The target was an IclR family transcriptional regulator from Burkholderiaceae, possibly a single domain of the protein, and the starting design was a 90-residue minibinder.

Target sequence: MNPDTPDTTGTPSDDDTYLVPALERGLRVLELFNAREPVLTPNAIAQRLGLPRTTALRLVQTLHTLGYLERANRDRDYRLGARVMKLGFDYLSSLALTDIGTPVIERLRDETGFASHLVVRDGRDVVFVAKAWTHDSVMSAIKVNIGTRIPAHASVHGHVLLGDLDRAELEALFPEPMLPTYTPHTPRTAAEVHARAQKYAAEGYALSESSFEPGISVISAPVRDGSGLIVAAVTLTVARPFLEKSMLDQGLVGKVLKAAGELSERLNYRAPDPAATRD

Starting binder sequence: SYFAEVFRRLGLSEEEQRAFMAVMFQGLTEPEREIFRKIYRGEATEEEIEELADSLAEAGSESGLTSYSESELRELFLKVFREIYELGRQ

Computed backbone of the complex, before any changes:
């Protein structure tokens, strides 16, 4: 067919017409701030977004007035304001998942002695939405705060969360021919991500021992809701290269599976009857 | 971290620690990871410990990530993996 034929209506699509440029730009300003770059000037913002300096200044002043940015150490330095935290907290507090899931991962932490997390997927990212740390894990373990994002294609967490996607959905999510590679174990293509996600979906959990970060072991299991779709994962993080025999003898995998299953049941998931669904 | 405790027990210099971690953060192949698992559990043979040390020393000397020679890296990896092995035997 003729892929180069423009839309004969002659104007931008309705999607473009509905965008409010000032709102879009204001939100993009907020998204520039992160842990690596917590403080920015209006000039840096203008450069990053390709905006005139006066436009960037007006956006920053508006966001400051509304409490979404606040001044940092100097007149021209800004950081995210506390109002941003309120939006994130209100979102997390509105999720039945975090209200129900927090006690579940706290019990998992108490029963195992290891840090536990609840994670969700946002596009190509894994987002940590609840945590249960041990007293000892503060001293030596991975400290992953609520709101932390890691790449889904390059983490065991992400491979569990992608378990419901078919090949076409994964190719749409990861359209580039090669994905960023972090270790020899990082899947390099959407097809490899799909194969890994399907493997863990069939097994019902994932175990990673020094595959993505030497010295760290992770057990993760999917959480499903009443739709039957994966909506989260329960994760146990052990600051050891490999699980010790004593940990395996105590049933760490089984405890993670139980926690994920309990949360799924509270989210109205009904597991299919194995005899009815599979040969 | 687990490695930090091992380095402290061995009294490694900061330069030695950086060299070890620079090579390790390139990631382990599946065969290397399986030997490392045996080392961690105190189940590796001396030949397996040497095999892993040789493999990582070769990769590290070719990487440009450290000024250590292959032989210096080999001795460093042997020292660390033997300590890890002994910890796993207990």
């Amino acid at each position: 067919m003729n892929p180069d034929t423009p839309d004969t209506t002659g104007t931008p699509s309705d999607d473009d017409t509905y965008l409010v440029p000032a709102l879009e730009r204001g939100l993009r300003v907020l998204e520039l701030f992160n842990a690596r770059e917590p403080v920015l000037t209006p000039n840096a913002i203008a450069q990053r977004l390709g905006l005139p300096r006066t436009t960037a200044l007006r956006l920053v002043q508006t966001l400051h007035t509304l409490g979404y940015l606040e001044r940092a150490n100097r007149d021209r330095d800004y950081r995210l304001g506390a109002r941003v935290m309120k939006l994130g907290f209100d979102y997390l507090s509105s999720l039945a998942l975090t209200d129900i899931g927090t006690p579940v991962i706290e019990r998992l932490r108490d029963e195992t002695g290891f840090a536990s997390h609840l994670v969700v997927r946002d596009g190509r990212d894994v987002v940590f939405v609840a945590k249960a740390w041990t007293h000892d894990s503060v001293m030596s373990a991975i400290k992953v705060n609520i709101g932390t994002r890691i790449p889904a294609h390059a983490s065991v967490h992400g491979h569990v969360l992608l378990g419901d996607l078919d090949r076409a959905e994964l190719e749409a999510l990861f359209p580039e021919p090669m994905l960023p590679t972090y270790t020899p174990h990082t899947p390099r293509t959407a097809a490899e991500v799909h194969a890994r996600a399907q493997k863990y979906a069939a097994e019902g959990y994932a175990l990673s021992e020094s595959s993505f970060e030497p010295g760290i072991s992770v057990i993760s299991a999917p959480v499903r809701d009443g739709s039957g779709l994966i909506v989260a994962a329960v994760t146990l993080t052990v600051a050891r290269p490999f699980l010790e025999k004593s940990m395996l003898d105590q049933g760490l995998v089984g405890k993670v599976l139980k926690a994920a299953g309990e949360l799924s049941e509270r989210l109205n998931y009904r597991a299919p009857d194995p005899a009815a669904t599979r040969d | 971290s687990y490695f930090a405790e091992v380095f402290r027990r061995l009294g490694l210099s900061e330069e030695e620690q950086r060299a070890f971690m620079a090579v390790m953060f390139q990631g382990l192949t599946e065969p290397e990871r399986e030997i490392f698992r045996k080392i961690y559990r105190g189940e590796a043979t001396e030949e397996e410990i040497e095999e892993l040390a040789d493999s990582l020393a070769e990769a590290g000397s070719e990487s440009g990530l450290t000024s250590y020679s292959e032989s210096e890296l080999r001795e460093l990896f042997l020292k660390v993996f033997r300590e890890i092995y002994e910890l796993g035997r207990q």

The binder sat mainly against target loops, using its first three helices. From helix 1, Y2 rested on target P241 and F3 on target P214, which M24 and F25 of helix 2 also covered. In the following binder loop, the backbone of L28 hydrogen-bonded to target H185.

On binder helix 3, E30 lay against target H185, while R33, F36, R37 and Y40 gathered around target F242. R33 also hydrogen-bonded to the backbone of target E209, and R37 formed a salt bridge with its side chain. F36 reached target P241, and Y40 lay along target R240 and P241 and hydrogen-bonded to target E244.

All structures and binding effects described here were computed, and none has been tested by experiment. Each variant was compared with its parent, the best design up to that point, and every substitution was in the binder.

## Variant 1: position 28

Changing L to I at position 28 decreased predicted affinity. The backbone of this loop residue had hydrogen-bonded to target H185, but the variant could not be placed reliably on the target. Isoleucine branches close to the backbone and may have suited the loop's shape less well. The starting design remained the parent.

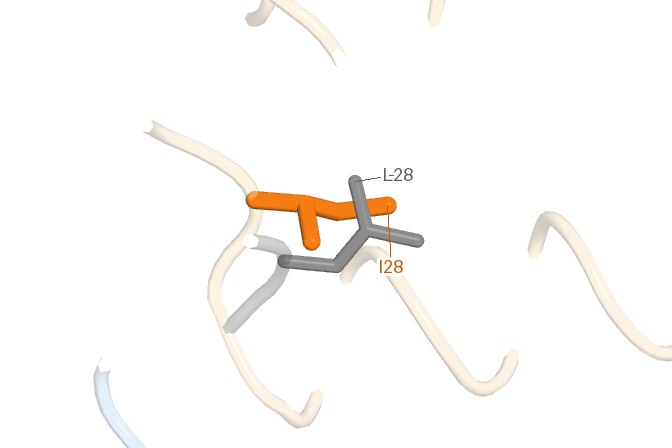
L to I at position 28, overlaid on the parent's pose, with the old side chain gray and the new one orange; target residues, blue in these close-ups, are too distant to appear. These views use one predicted model apiece and draw its polar contacts as dashes; some don't hold up in repeat predictions, and the text doesn't count them.

## Variant 2: positions 2 and 25

Y to L at position 2, together with F to R at position 25, gave a predicted gain. L2 kept the contact with target P241. R25 gave up the phenylalanine's contact with target P214 and only grazed target E213, while binder L28 settled against P214. A positive charge near that glutamate may have been favorable, though this variant alone could not separate the substitutions. It became the parent.

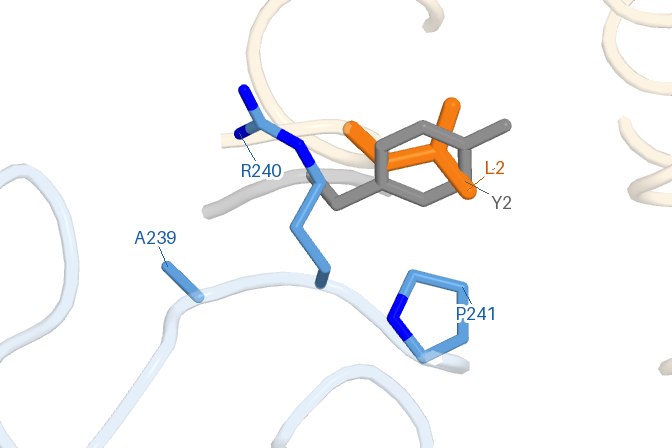
Y to L at position 2, beside target A239, R240 and P241.

## Variant 3: position 2

Reverting L to Y at position 2 increased predicted affinity. Both side chains lay against target P241, but a flat aromatic ring probably covered the proline better. This variant became the parent. It differed from the start only by R25, which showed that the arginine accounted for the earlier predicted gain.

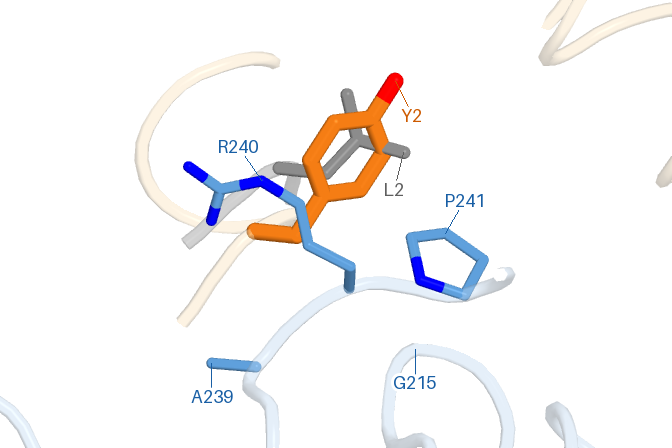
L to Y at position 2, with target G215, A239, R240 and P241.

## Variant 4: positions 3 and 33

With F to E at position 3 and R to Y at position 33, the binder was far less likely to bind, by the model. No dependable pose emerged. F3 had covered target P214 and G215, a surface with little to offer a carboxylate, and R33 had contacted target E209 and F242. Either substitution could have been responsible, and neither was kept.

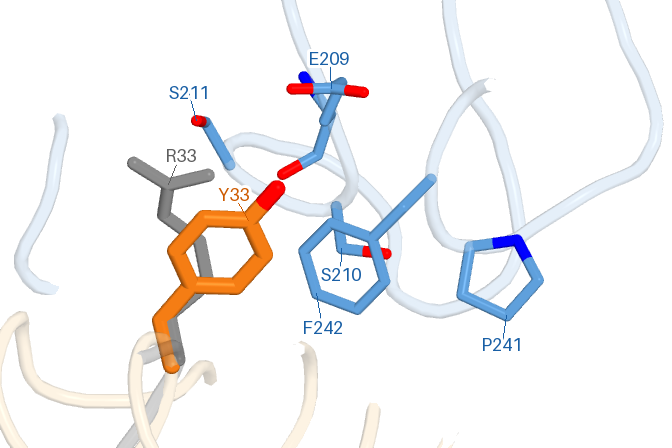
R to Y at position 33, overlaid on the parent's pose near target E209, S210, S211, P241 and F242.

## Variant 5: positions 24, 27, 33 and 36

This variant combined M to F at position 24, G to S at 27, R to T at 33 and F to L at 36, for a large predicted loss. Its placement was uncertain. In the parent, M24 had met target P214, G27 had brushed target T183 and P184, and R33 and F36 had both met target F242. Smaller side chains on helix 3 may have left F242 poorly covered, but no single cause could be assigned. The parent stayed.

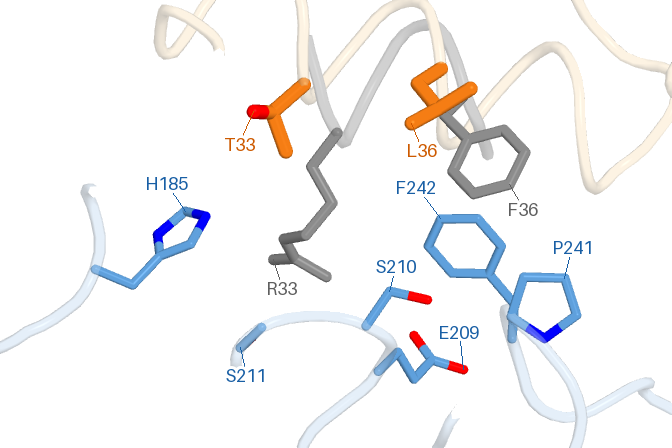
R to T at position 33 and F to L at position 36, with target H185, E209, S210, S211, P241 and F242.

## Variant 6: positions 3 and 40

F to W at position 3 and Y to F at position 40 were together expected to hurt. W3 still covered target P214 and G215, and F40 still lay against target P241, F242 and E244. Without the hydroxyl, however, the hydrogen bond to E244 was gone. That loss or the bulkier tryptophan may have outweighed a new salt bridge between binder R25 and target E213. The pair was dropped.

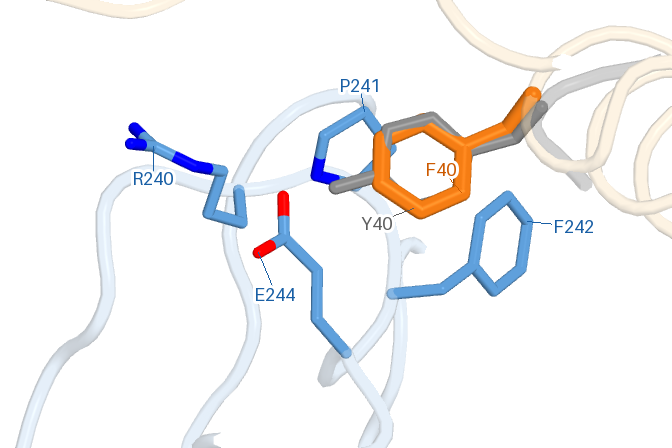
Y to F at position 40, next to target R240, P241, F242 and E244.

## Variant 7: positions 28, 33, 37 and 40

On changing L to V at position 28, R to Q at both 33 and 37, and Y to F at 40, predicted affinity fell sharply. The model found no trustworthy arrangement of the complex. The substitutions removed the charge that paired with target E209 and the hydroxyl that bonded to target E244. They also put a β-branched residue in the loop, where L28 had lightly touched target P184 and P214. These effects could not be separated, and the parent was retained.

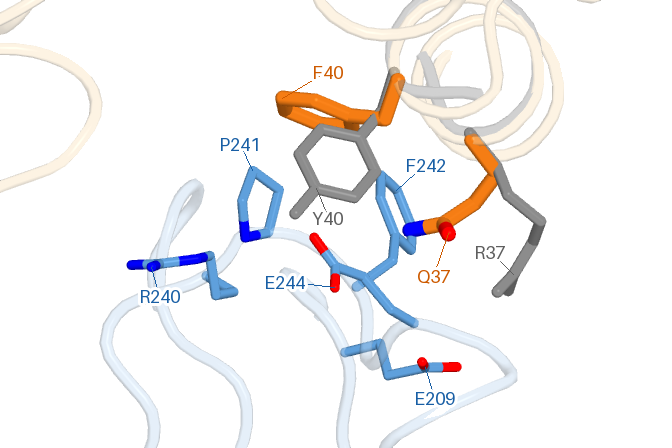
Y to F at position 40 and R to Q at position 37, overlaid on the parent's pose with target E209, R240, P241, F242 and E244.

## Variant 8: position 33

R to L at position 33 was expected to help. The arginine's hydrogen bond to the backbone of target E209 disappeared, and leucine nestled against target H185 and F242. Binder F3 also lost contact with target G215. A compact nonpolar side chain apparently suited the space between the histidine and phenylalanine rings better than a long charged one. This variant became the parent.

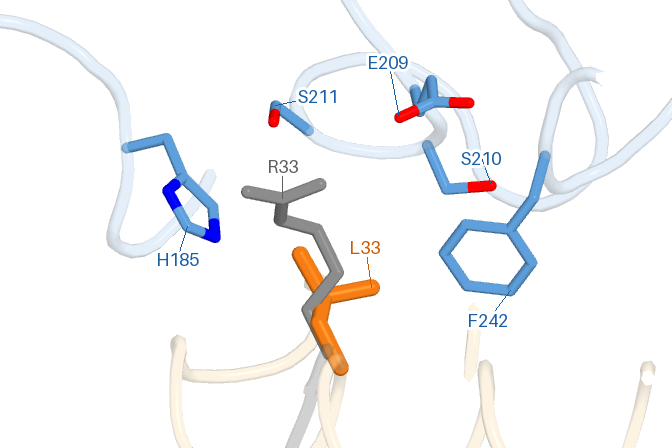
R to L at position 33, among target H185, E209, S210, S211 and F242.

## Variant 9: position 6

V to I at position 6 left predicted affinity about the same. Neither side chain at this helix 1 position made lasting contact with the target, so the extra carbon presumably had little to act on. V6 was kept.

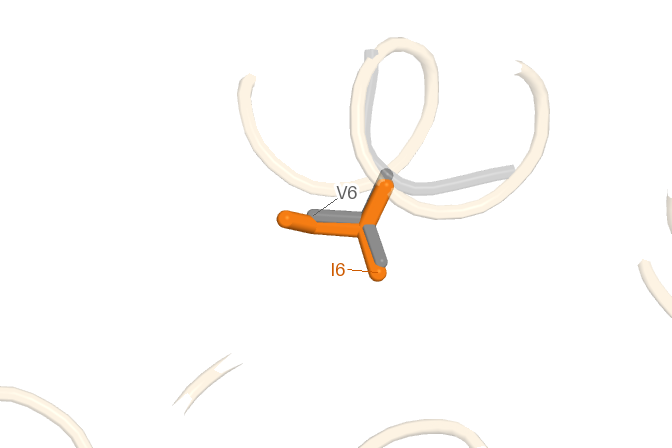
V to I at position 6, with no target residue near enough to be drawn.

## Variant 10: position 28

Substituting L to N at position 28 produced a predicted loss. The backbone hydrogen bond to target H185 persisted. Elsewhere, binder F3 regained target G215, and binder R25 formed a salt bridge with target E213 and met P214, while binder T29 lost contact with target P184. That last change may have mattered, but the contacts did not clearly explain the result. The parent was unchanged.

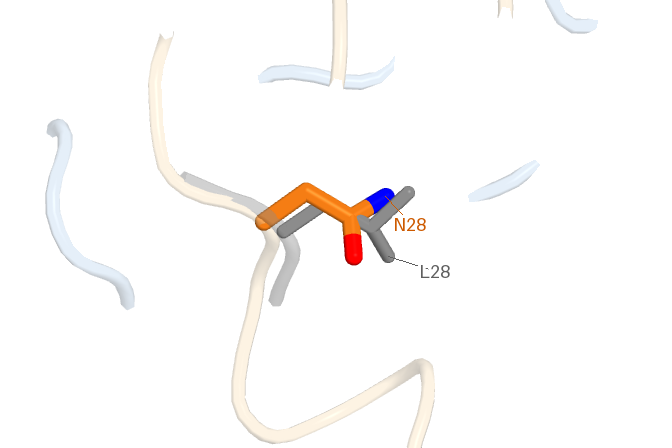
L to N at position 28, with no target residue within drawing range.

## Variant 11: position 36

F to Y at position 36 caused a large drop in predicted affinity. Both rings lay against target P241 and F242, so the contacts gave no explanation. The added hydroxyl may have been crowded, or buried without a hydrogen-bond partner. F36 stayed.

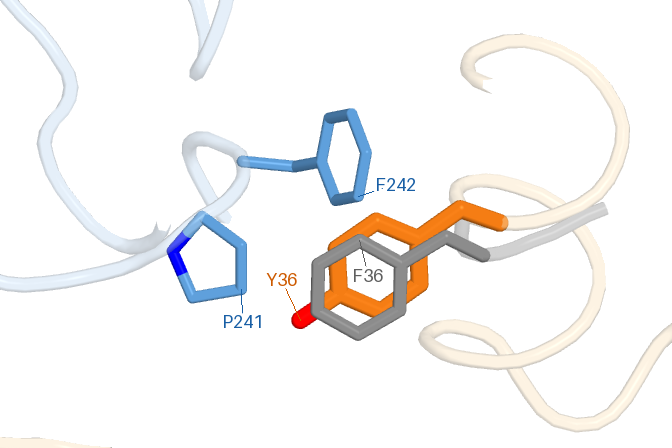
F to Y at position 36, against target P241 and F242.

## Variant 12: position 28

L to F at position 28 was expected to hurt considerably. F28 kept the backbone hydrogen bond to target H185 and added contact with target P214. The ring may have strained the loop or crowded its neighbors, although the contacts showed no such cost. The substitution was discarded.

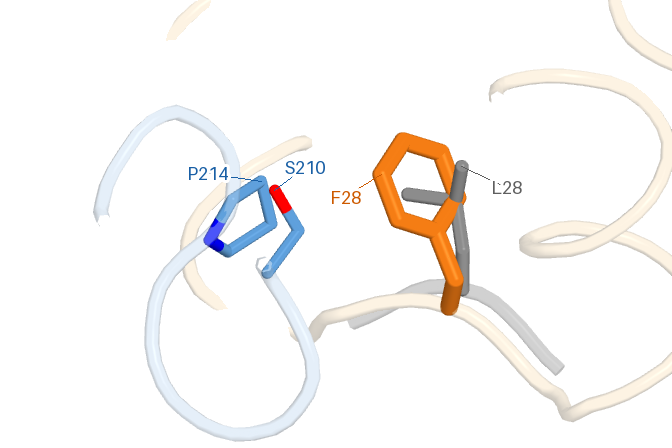
L to F at position 28, near target S210 and P214.

## Variant 13: position 26

Q to Y at position 26 made binding much less likely, by the model. Like the glutamine, the tyrosine only skimmed target Y182, T183 and P184 from helix 2. The surrounding contacts shifted as in variant 10: binder F3 gained target G215, binder R25 gained target E213 and P214, and binder T29 lost target P184. The size of the predicted loss remained unexplained, and Q26 was retained.

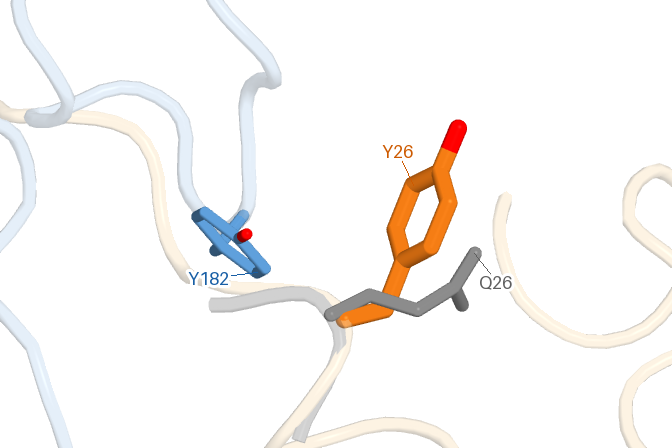
Q to Y at position 26, beside target Y182.

## Variant 14: position 40

Y to R at position 40 brought a large predicted loss. Tyrosine had lain against target P241, F242 and E244 and hydrogen-bonded to the glutamate, whereas the variant had no well-defined pose. Arginine could in principle pair with E244, but it probably could not replace the ring's fit against the proline and phenylalanine. The parent stood.

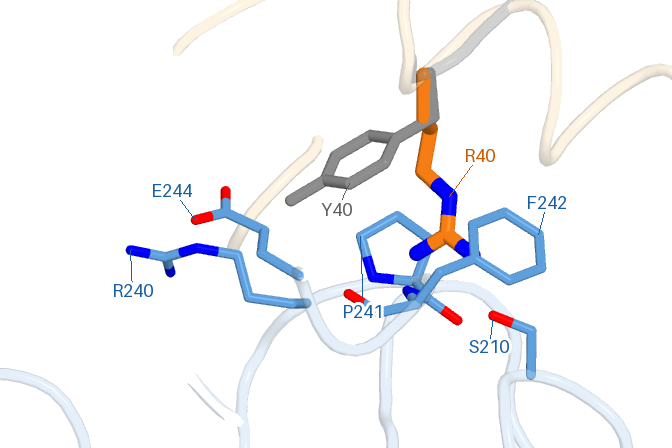
Y to R at position 40, overlaid on the parent's pose with target S210, R240, P241, F242 and E244.

## Variant 15: positions 27, 28, 32 and 37

With G to A at position 27, L to N at 28, E to N at 32 and R to K at 37, predicted affinity increased. N28 kept the backbone hydrogen bond to target H185 and added a hydrogen bond to the backbone of target S210. K37 preserved the salt bridge to target E209 and the contact with F242. A27 grazed target P184 but no longer T183, and position 32 still had no lasting target contact.

Elsewhere, binder F3 gained target G215 and binder R25 gained target E213 and P214. Binder E30 lost target H185, and binder L33 lost target F242.

N28 alone had given a predicted loss, so its effect seemed to depend on context. Alanine may have steadied the end of helix 2 and helped N28 reach S210, but no variant isolated that idea. All four substitutions were carried into the new parent.

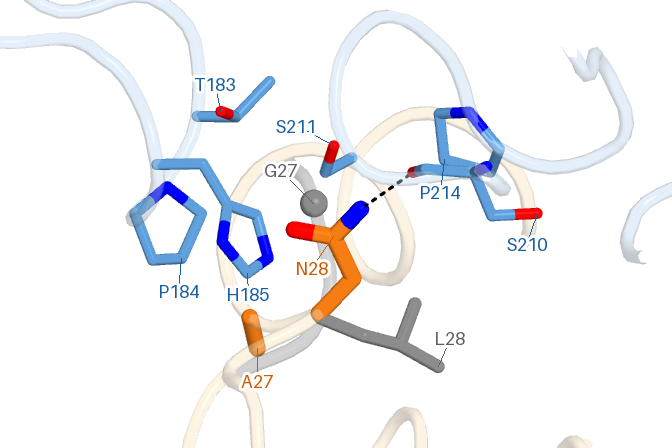
L to N at position 28 and G to A at position 27, with target T183, P184, H185, S210, S211 and P214.

## Variant 16: positions 33 and 36

L to S at position 33 with F to W at position 36 lowered predicted affinity steeply. L33 had rested against target S211, whereas S33 made only glancing contact with target F242. W36 remained against target P241 and F242. Serine may have left a gap, tryptophan may have been too large, or both. Neither was kept.

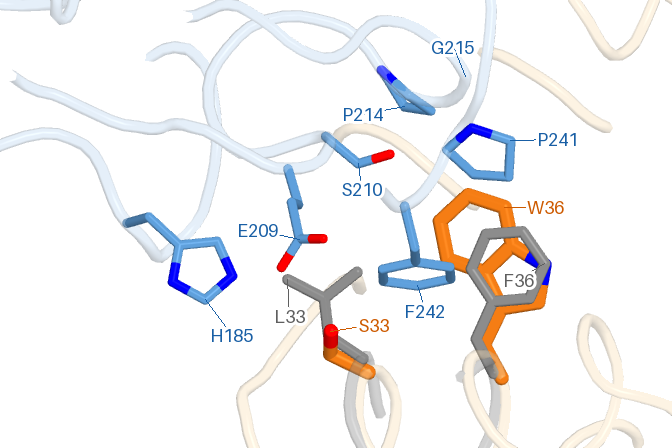
F to W at position 36 and L to S at position 33, with target H185, E209, S210, P214, G215, P241 and F242.

## The final design

Variant 15 was the best overall, with a confidently modeled interface and far higher predicted affinity than the start. It carried F to R at position 25, G to A at 27, L to N at 28, E to N at 32, R to L at 33 and R to K at 37.

Final binder sequence: SYFAEVFRRLGLSEEEQRAFMAVMRQANTEPNLEIFKKIYRGEATEEEIEELADSLAEAGSESGLTSYSESELRELFLKVFREIYELGRQ

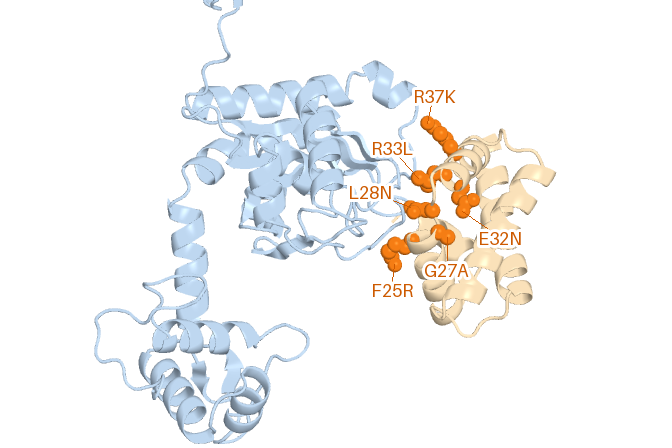
The final complex, with the target pale blue, the binder pale orange and the side chains that differ from the start as orange spheres.

## What this target wants

The predictions favored aromatic side chains over the target's prolines and F242: binder Y2 on P241, F3 on P214 and G215, and F36 and Y40 on P241 and F242. Y40 also hydrogen-bonded to target E244, and binder M24 helped cover target P214. Leucine at 2, tyrosine at 36 and arginine at 40 each brought a predicted loss. No variant that replaced binder F3, F36 or Y40 was favored.

Near the target's glutamates, the model favored positive charge, with binder R25 beside E213 and R or K at 37 paired with E209. The salt bridge to E213 was no guarantee, since it also appeared in variants with predicted losses. At binder position 33, nonpolar leucine was preferred to arginine despite the lost hydrogen bond.

The binder loop was sensitive, with its backbone at position 28 bonded to target H185 and T29 resting on target P184. The predictions favored leucine at 28, or asparagine in the company of A27, N32 and K37, where it also reached target S210. They argued against isoleucine or phenylalanine at 28 and tyrosine at 26, even where a larger side chain added contact.